The starting design was an antibody Fv set against MqsR, the motility quorum-sensing regulator from Pseudomonadota, and it sat on its target mainly through the heavy chain. All structures and outcomes here were computed, with nothing measured in a lab.

The target sequence: MEKRSAHYDLDDIKDVVARLGIRAFTRSSIDGGAEMGLASREMIAVVLGVERGMFYKSMTTYQDHKVWQDVYHVPTRAGPAYVKFTLRSSGSVVISFKRL

The starting Fv, numbered sequentially along each chain: VH: QVQLVQSGAEVKKPGASVKVSCKASGYSLTDDNVHWVRQAPGQGLEWMGRINFILYVIKYAPRLQDRVTMTRDTSTSTVYMELSSLRSEDTAVYYCARTSKYPDQDAKEKFYWGQGTTVTVSS VL: DVVMTQSPLSLPVTLGQPASISCKSSQSLLDSNGDNDLNWFQQRPGQSPRRLIYKASNRASGVPDRFSGSGSGTDFTLKISRVEAEDVGVYYCMQDVEFPYTFGQGTRLEIK

Here is the predicted structure of the unmutated complex.
Amino acid sequence: MEKRSAHYDLDDIKDVVARLGIRAFTRSSIDGGAEMGLASREMIAVVLGVERGMFYKSMTTYQDHKVWQDVYHVPTRAGPAYVKFTLRSSGSVVISFKRL
Amino acid sequence: QVQLVQSGAEVKKPGASVKVSCKASGYSLTDDNVHWVRQAPGQGLEWMGRINFILYVIKYAPRLQDRVTMTRDTSTSTVYMELSSLRSEDTAVYYCARTSKYPDQDAKEKFYWGQGTTVTVSS
Amino acid sequence: DVVMTQSPLSLPVTLGQPASISCKSSQSLLDSNGDNDLNWFQQRPGQSPRRLIYKASNRASGVPDRFSGSGSGTDFTLKISRVEAEDVGVYYCMQDVEFPYTFGQGTRLEIK
């Protein structure tokens, strides 16, 4: 499923990233940012700078219709990034970070 | 089918603390915010704060932030609100309320309220 | 804090007649998506509140279509097209655009 409004409170997501730093990122999102040439502290700064107007869409997976994923298109010094958030009890809320 | 079930009524003396529980029945709390709202006898509604259950991100009303603490237990789908240094003006019904953003066809259109917990503060 | 001001505070209405409740905010309730973050709640005697309207004009599930919300920015209205006996209670507006979230004082609707 898809929708045109953010599912998660962006400020809450950013609070988690501020608290946990790089631990708020999945391994795949860290690897994606590194492939863009961004260091870990740069990826954190990019996420902390996300604005509501950068929101692209929210979507569920085919396998779980109750788990929403919010997608933002975020400018970085290395070009625009596809950044995806979801809620995870582990705190790893950034689940994609890759070149748009 | 979804219910928020709160702990029972409490009678407290000034200066004590009270801890009210709010448990989701019928499914677990997910990505939603759980709010605490109180209502003094014959008065309107006052928002006390909210907790994002999964992220453990909390916002308190500034008037109460020095005395209110919200916590959660993910294993039991329960949130708690503790109010310390109780005064007689804290006598109220305390409600928990869950908001859902788009979890299904109807959930974003509902604001689920618990049954309320009466807290009486008297000498 | 955003101050929410309701009028009237007491609203006696004849059965079958329309009712209208005003809610004014001290600042705009528009969020970054262009939605007005204004809710209407009904509290029947002895019950917990229930939400009638969200985002100024959307009826919550199970709410009769005689209830409607309108308005934008700072001025909002709840209308009941034909008041029924079950509509007796207190009506509250609430903003959820910025912390702390705040309620209006309430409007007590009574059948006269």

CDR-H2 lay against a target helix. Heavy-chain R50 formed salt bridges with target D9 and D12, and heavy-chain K59 with target D15, while heavy-chain I54, L55 and V57 together covered target D12, D15, V16 and L87. Heavy-chain D31 and Y102 met H7 in the target's N-terminal loop, and light-chain S32 rested on target R52. Each round mutated the best design so far, called the reference.

Round 1 paired heavy-chain K101T with light-chain S32G, and predicted binding was far weaker. The CDR-H3 lysine had only grazed target K3 and H7, while the CDR-L1 serine had lain against target R52. The variant could not be placed reliably, and those modest contacts did not explain so large a loss.

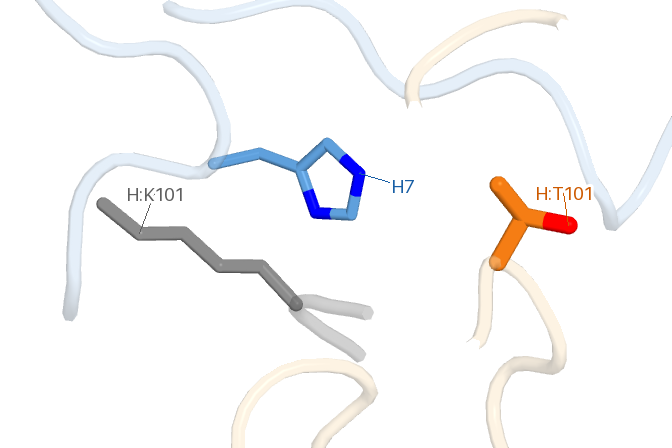
Heavy-chain K101T overlaid on the reference pose near target H7, with the old side chain gray, the new one orange and the target blue. Here and below, any dashes link polar atoms that lie close in one sampled model; only those that persist from model to model count as bonds in the text.

Round 2 combined heavy-chain I54R with light-chain E98Q. Predicted affinity increased, and both mutations entered the reference. Like isoleucine, the arginine leaned on target L87, but it also hydrogen-bonded to that residue's backbone. Light-chain position 98 had no consistent contact before or after, so the arginine seemed the likelier contributor, though this round could not separate them.

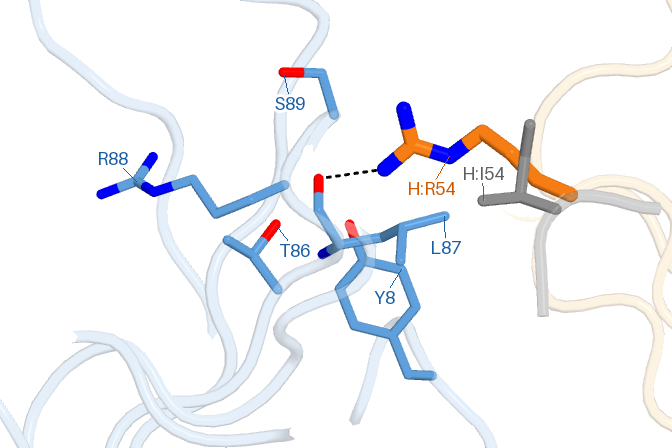
Heavy-chain I54R beside target Y8 and T86 through S89.

In round 3, heavy-chain R54E was predicted to be very damaging. The arginine's contacts with target L87 gave way to an uncertain binding mode. Glutamate is shorter and oppositely charged, and its side chain normally cannot donate a hydrogen bond, any of which could have mattered beside this loop.

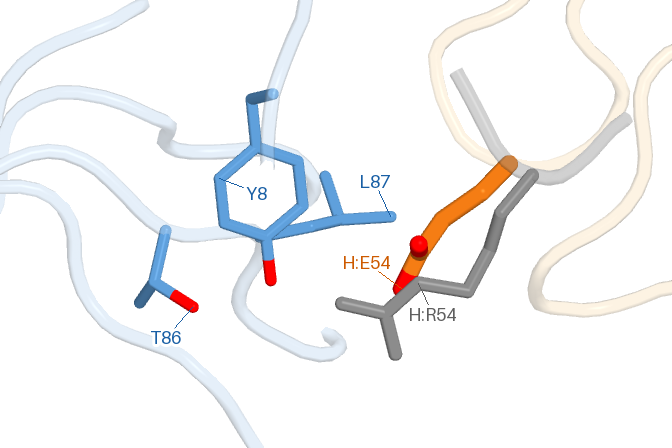
Heavy-chain R54E with target Y8, T86 and L87.

Heavy-chain D31L and R50G came together in round 4, and predicted affinity decreased sharply. The aspartate had hydrogen-bonded to target H7, and the arginine had paired with target D12. Neither new side chain could do that polar work, which may be why no dependable pose emerged.

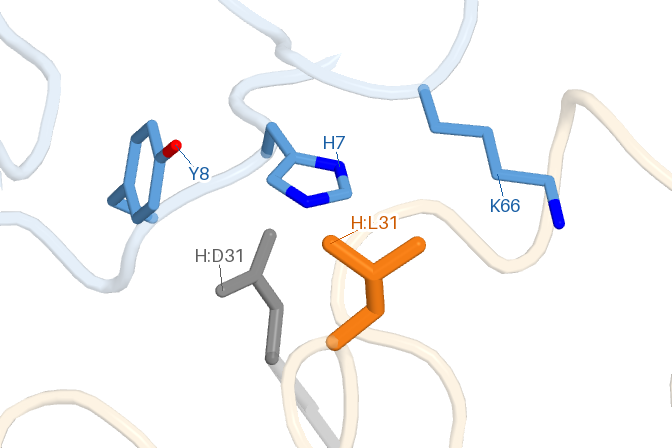
Heavy-chain D31L overlaid on the reference pose, with target H7, Y8 and K66.

The round 5 variant, carrying heavy-chain K59E and light-chain D31Y, was predicted to bind much more weakly. Its placement was unresolved. The lysine had formed a salt bridge with target D15, whereas the light-chain aspartate had no regular partner. Setting one acid opposite another was a plausible cause, although the bulky tyrosine could have contributed.

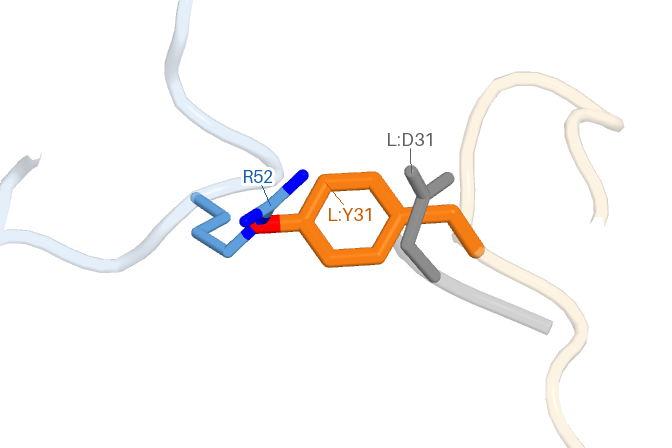
Light-chain D31Y near target R52, superimposed on the reference pose.

Round 6 introduced heavy-chain R50F and light-chain S32D, a pair expected to reduce affinity greatly. Phenylalanine could not replace the arginine's salt bridge to target D12. The new aspartate might have attracted target R52, the serine's neighbour, but there was no trustworthy pose to show whether it did.

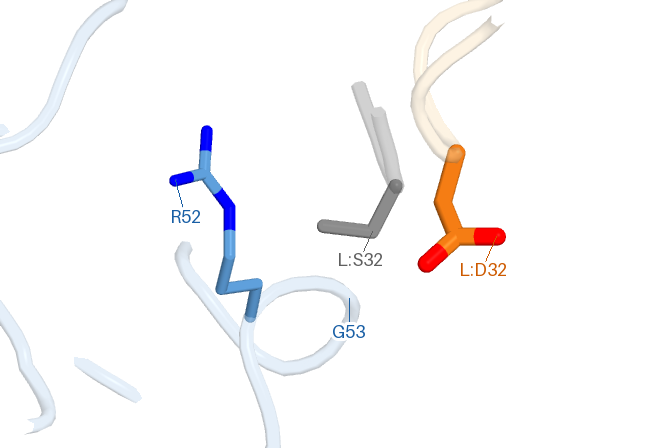
Light-chain S32D on the reference pose, beside target R52 and G53.

With heavy-chain N52P and R54N in round 7, predicted binding was much weaker. The original asparagine had only brushed target D12, while the arginine had held target L87. Proline may have distorted CDR-H2, or the shorter residue at 54 may have lacked reach; the modelled complex was too uncertain to tell.

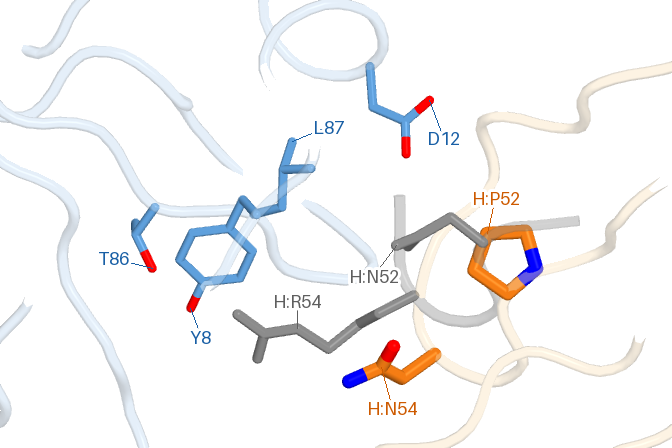
Heavy-chain N52P and R54N with target Y8, D12, T86 and L87.

Round 8 tried heavy-chain K59N with light-chain D31Q, and predicted affinity fell steeply. No convincing pose was found. Since the light-chain aspartate had made no lasting contact, suspicion fell on the loss of the lysine's salt bridge to target D15, which a short, neutral asparagine could not form.

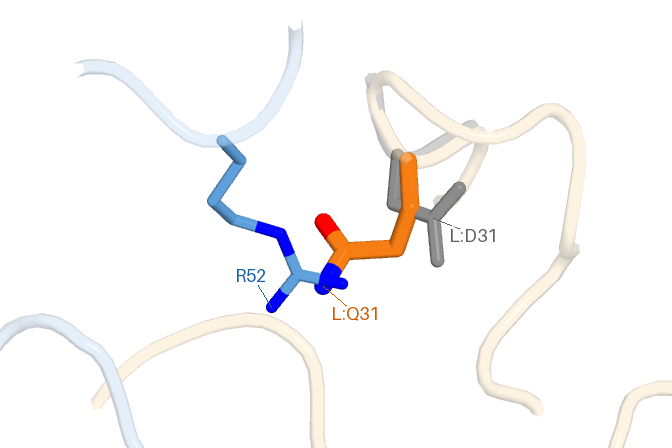
Light-chain D31Q overlaid on the reference pose near target R52.

Round 9 tried heavy-chain K101A with light-chain S32Q, and predicted affinity rose steeply, making this the new reference. In the previous one, the lysine had made backbone hydrogen bonds with target K3 and H7; the alanine merely skimmed target D9. The glutamine stayed against target R52.

The Fv also shifted. Heavy-chain N52 gained a hydrogen bond to target D12, and heavy-chain L55 gained packing against target V16 and a backbone hydrogen bond with target R19. Meanwhile, heavy-chain D31 and P103 let go of target H7 and K3, respectively. Better seating on the helix may have outweighed those losses, but neither mutation could be credited alone.

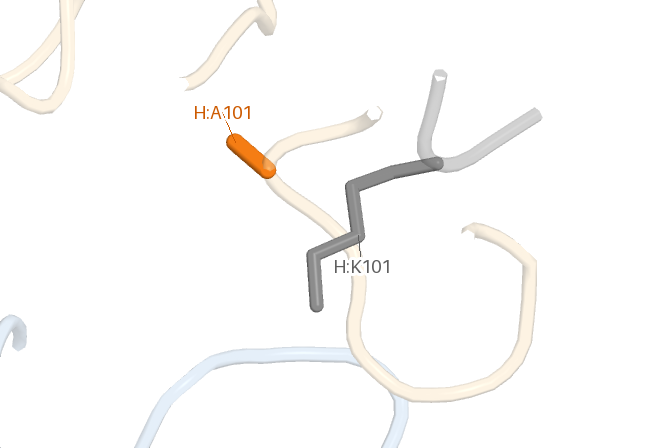
Heavy-chain K101A, with the earlier binder superimposed on the new pose.

Heavy-chain R50H, alone in round 10, was predicted to be highly damaging. Arginine had bridged to target D9 and D12, whereas histidine found no stable partner, and heavy-chain Y56 lost its backbone hydrogen bond with target R19. Histidine was probably too short and too seldom charged for these acids, a reading consistent with the glycine and phenylalanine variants.

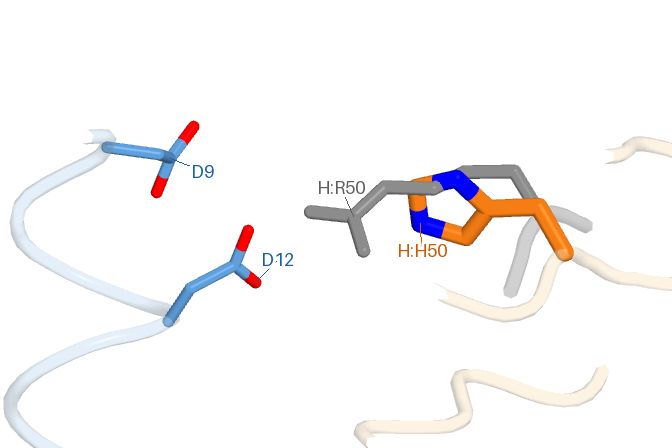
Heavy-chain R50H with target D9 and D12.

In round 11, heavy-chain Y102A and D104L made predicted binding far weaker. Tyrosine had rested against target H7 and Y8, but alanine scarcely reached target K3 and H7. Leucine kept neither the aspartate's salt bridge to target K3 nor its hydrogen bond to H7. The pose moved, and heavy-chain L55 and Y56 lost their backbone bonds with target R19, suggesting that the CDR-H3 changes unsettled CDR-H2 as well.

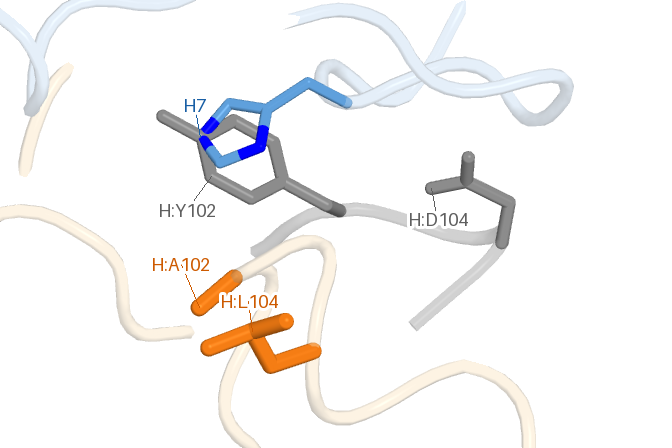
Heavy-chain Y102A and D104L near target H7, with the earlier binder laid over the new pose.

Round 12 brought heavy-chain L55E and Y102F, and the variant was predicted to bind far more weakly. Leucine had nestled against target D12, V16 and L87, a partly greasy, partly acidic patch likely to disfavor glutamate. Phenylalanine kept the ring that had met target H7 and Y8, but with no reliable pose its share remained unknown.

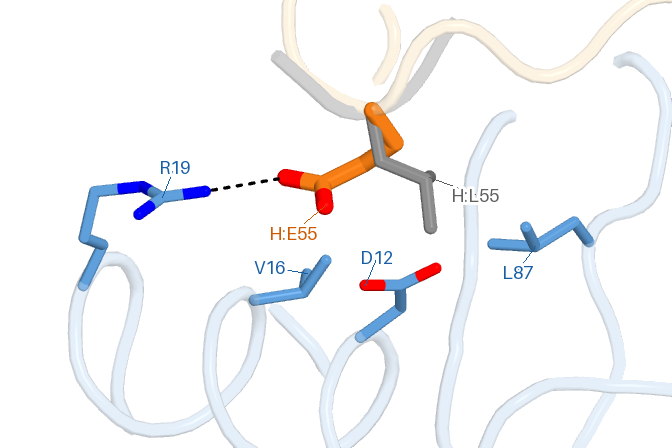
Heavy-chain L55E among target D12, V16, R19 and L87.

Heavy-chain R54I restored the starting residue in round 13, and predicted affinity decreased greatly. Both side chains lay against target L87, so the contacts did not explain the gap. This single mutation did show that the predictions preferred arginine here, supporting its suspected role in round 2.

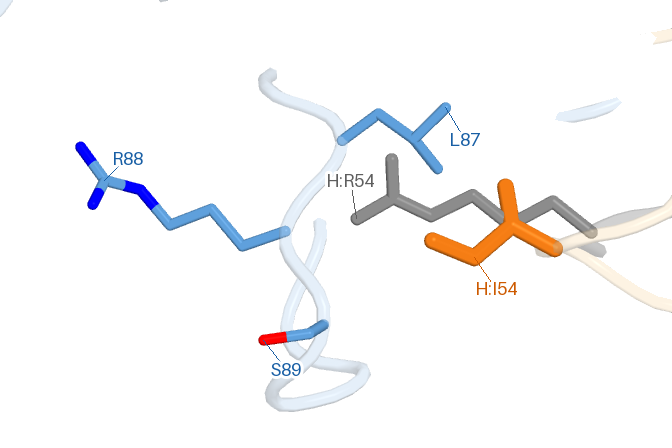
Heavy-chain R54I beside target L87, R88 and S89.

Round 14's mutation, heavy-chain L55W, was expected to reduce affinity severely. Leucine had fitted against target D12, V16 and L87, while the tryptophan variant had no well-defined placement. Hydrophobicity alone was apparently not enough, and the large ring may have crowded the site.

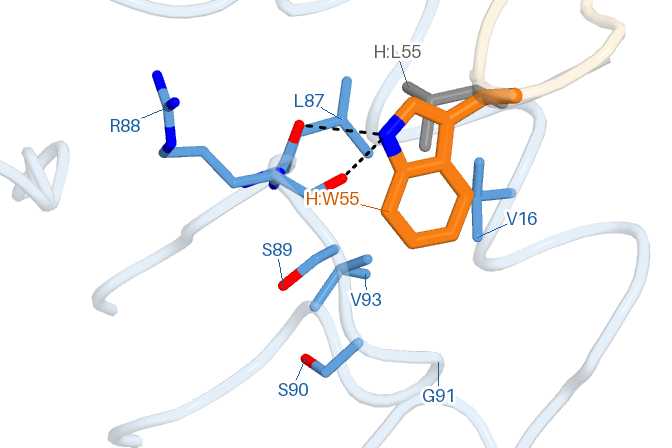
Heavy-chain L55W with target V16, L87 through G91, and V93.

For heavy-chain L55D and D104E in round 15, predicted binding was much weaker. The first put an acid where leucine had touched target D12, V16 and L87. The second kept its charge but lengthened the side chain that had engaged target K3 and H7. Losing leucine looked the harsher change, though the uncertain pose left this open.

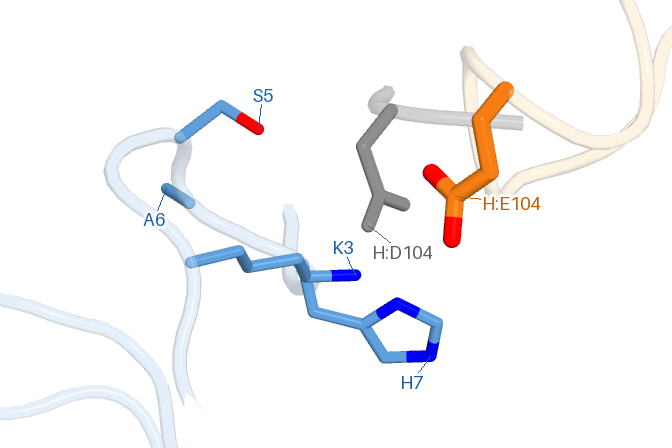
Heavy-chain D104E on the reference pose, with target K3, S5, A6 and H7.

Round 16 joined heavy-chain A101R to heavy-chain Q105L, which together were predicted to be very damaging. The old residues had made only glancing contact with target D9 and H7, respectively, and the variant could not be positioned with confidence. Lost contacts explained little; perhaps a long side chain at 101 disturbed the seating reached in round 9.

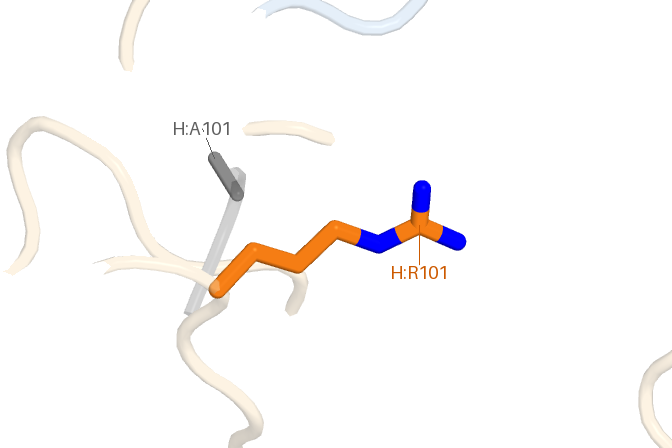
Heavy-chain A101R superimposed on the reference pose.

Round 17 tested heavy-chain K59E by itself, and predicted affinity dropped sharply. The salt bridge to target D15 disappeared, and the Fv adopted a different pose, with the glutamate just grazing target I30. Charge reversal was the likely cause, in line with round 5.

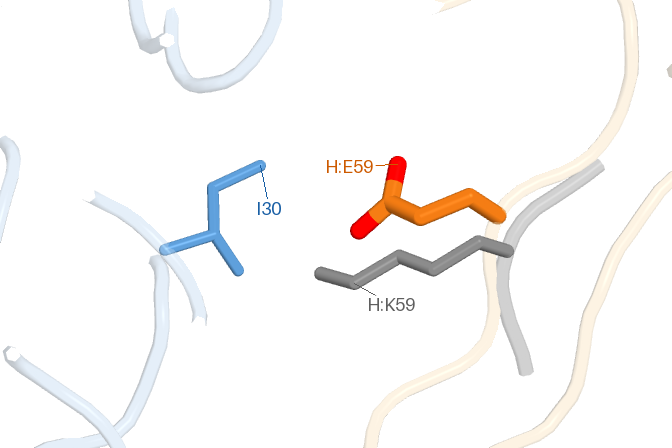
Heavy-chain K59E near target I30, with the earlier binder laid over the new pose.

In round 18, heavy-chain Y102T was predicted to be advantageous, and it joined the reference. Tyrosine had lain against target H7 and Y8; threonine kept the H7 contact and hydrogen-bonded to its backbone. Heavy-chain D31 also regained its hold on target H7. Heavy-chain L55 picked up target I13 while giving up V16, L87 and the backbone bond with R19. A hydroxyl close to the main chain seemed to suit the target's loop, something the earlier alanine and phenylalanine could not offer.

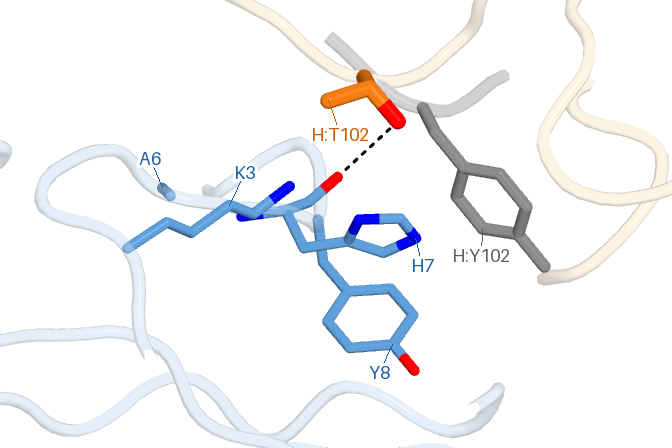
Heavy-chain Y102T with target K3, A6, H7 and Y8.

That variant was the best of the series, carrying heavy-chain I54R, K101A and Y102T with light-chain S32Q and E98Q. It was predicted to bind far more tightly than the starting design, and its interface was modelled with confidence.

Its sequence: VH: QVQLVQSGAEVKKPGASVKVSCKASGYSLTDDNVHWVRQAPGQGLEWMGRINFRLYVIKYAPRLQDRVTMTRDTSTSTVYMELSSLRSEDTAVYYCARTSATPDQDAKEKFYWGQGTTVTVSS VL: DVVMTQSPLSLPVTLGQPASISCKSSQSLLDQNGDNDLNWFQQRPGQSPRRLIYKASNRASGVPDRFSGSGSGTDFTLKISRVEAEDVGVYYCMQDVQFPYTFGQGTRLEIK

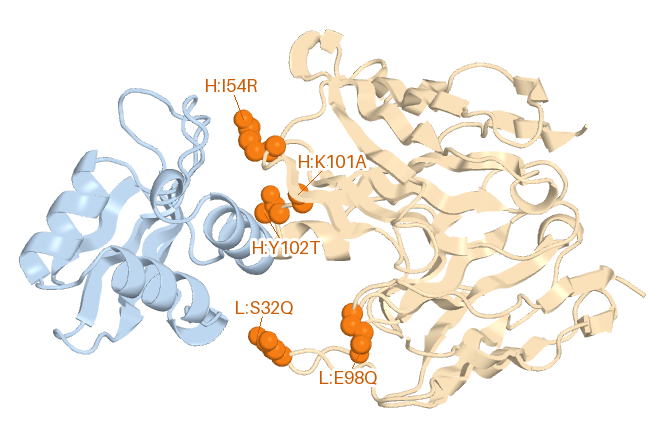
The whole final complex, with the target pale blue, the binder pale orange and side chains that differ from the start as orange spheres.

Against MqsR, the predictions favor a CDR-H2 that presents long, positive side chains to the acidic helix: heavy-chain R50 for target D12 and heavy-chain K59 for target D15. They also favor arginine at heavy-chain 54, beside target L87, and a medium-sized hydrophobic leucine at heavy-chain 55, against target D12 and I13. Single mutations support each of these preferences. Heavy-chain N52 and V57 complete the helix contacts with hydrogen bonding and packing.

Along the target's N-terminal loop, the favored arrangement has small polar residues, heavy-chain D31 and T102, bonding to target H7, with heavy-chain P103 against target Y8 and D9 and heavy-chain D104 against target S5. Heavy-chain A101 and light-chain Q32 are supported only as a pair, and light-chain Q98 has no demonstrated role. The changes to avoid, by these predictions, are removing the positive charge at heavy-chain 50, 54 or 59, and placing an acid or a bulky ring at heavy-chain 55.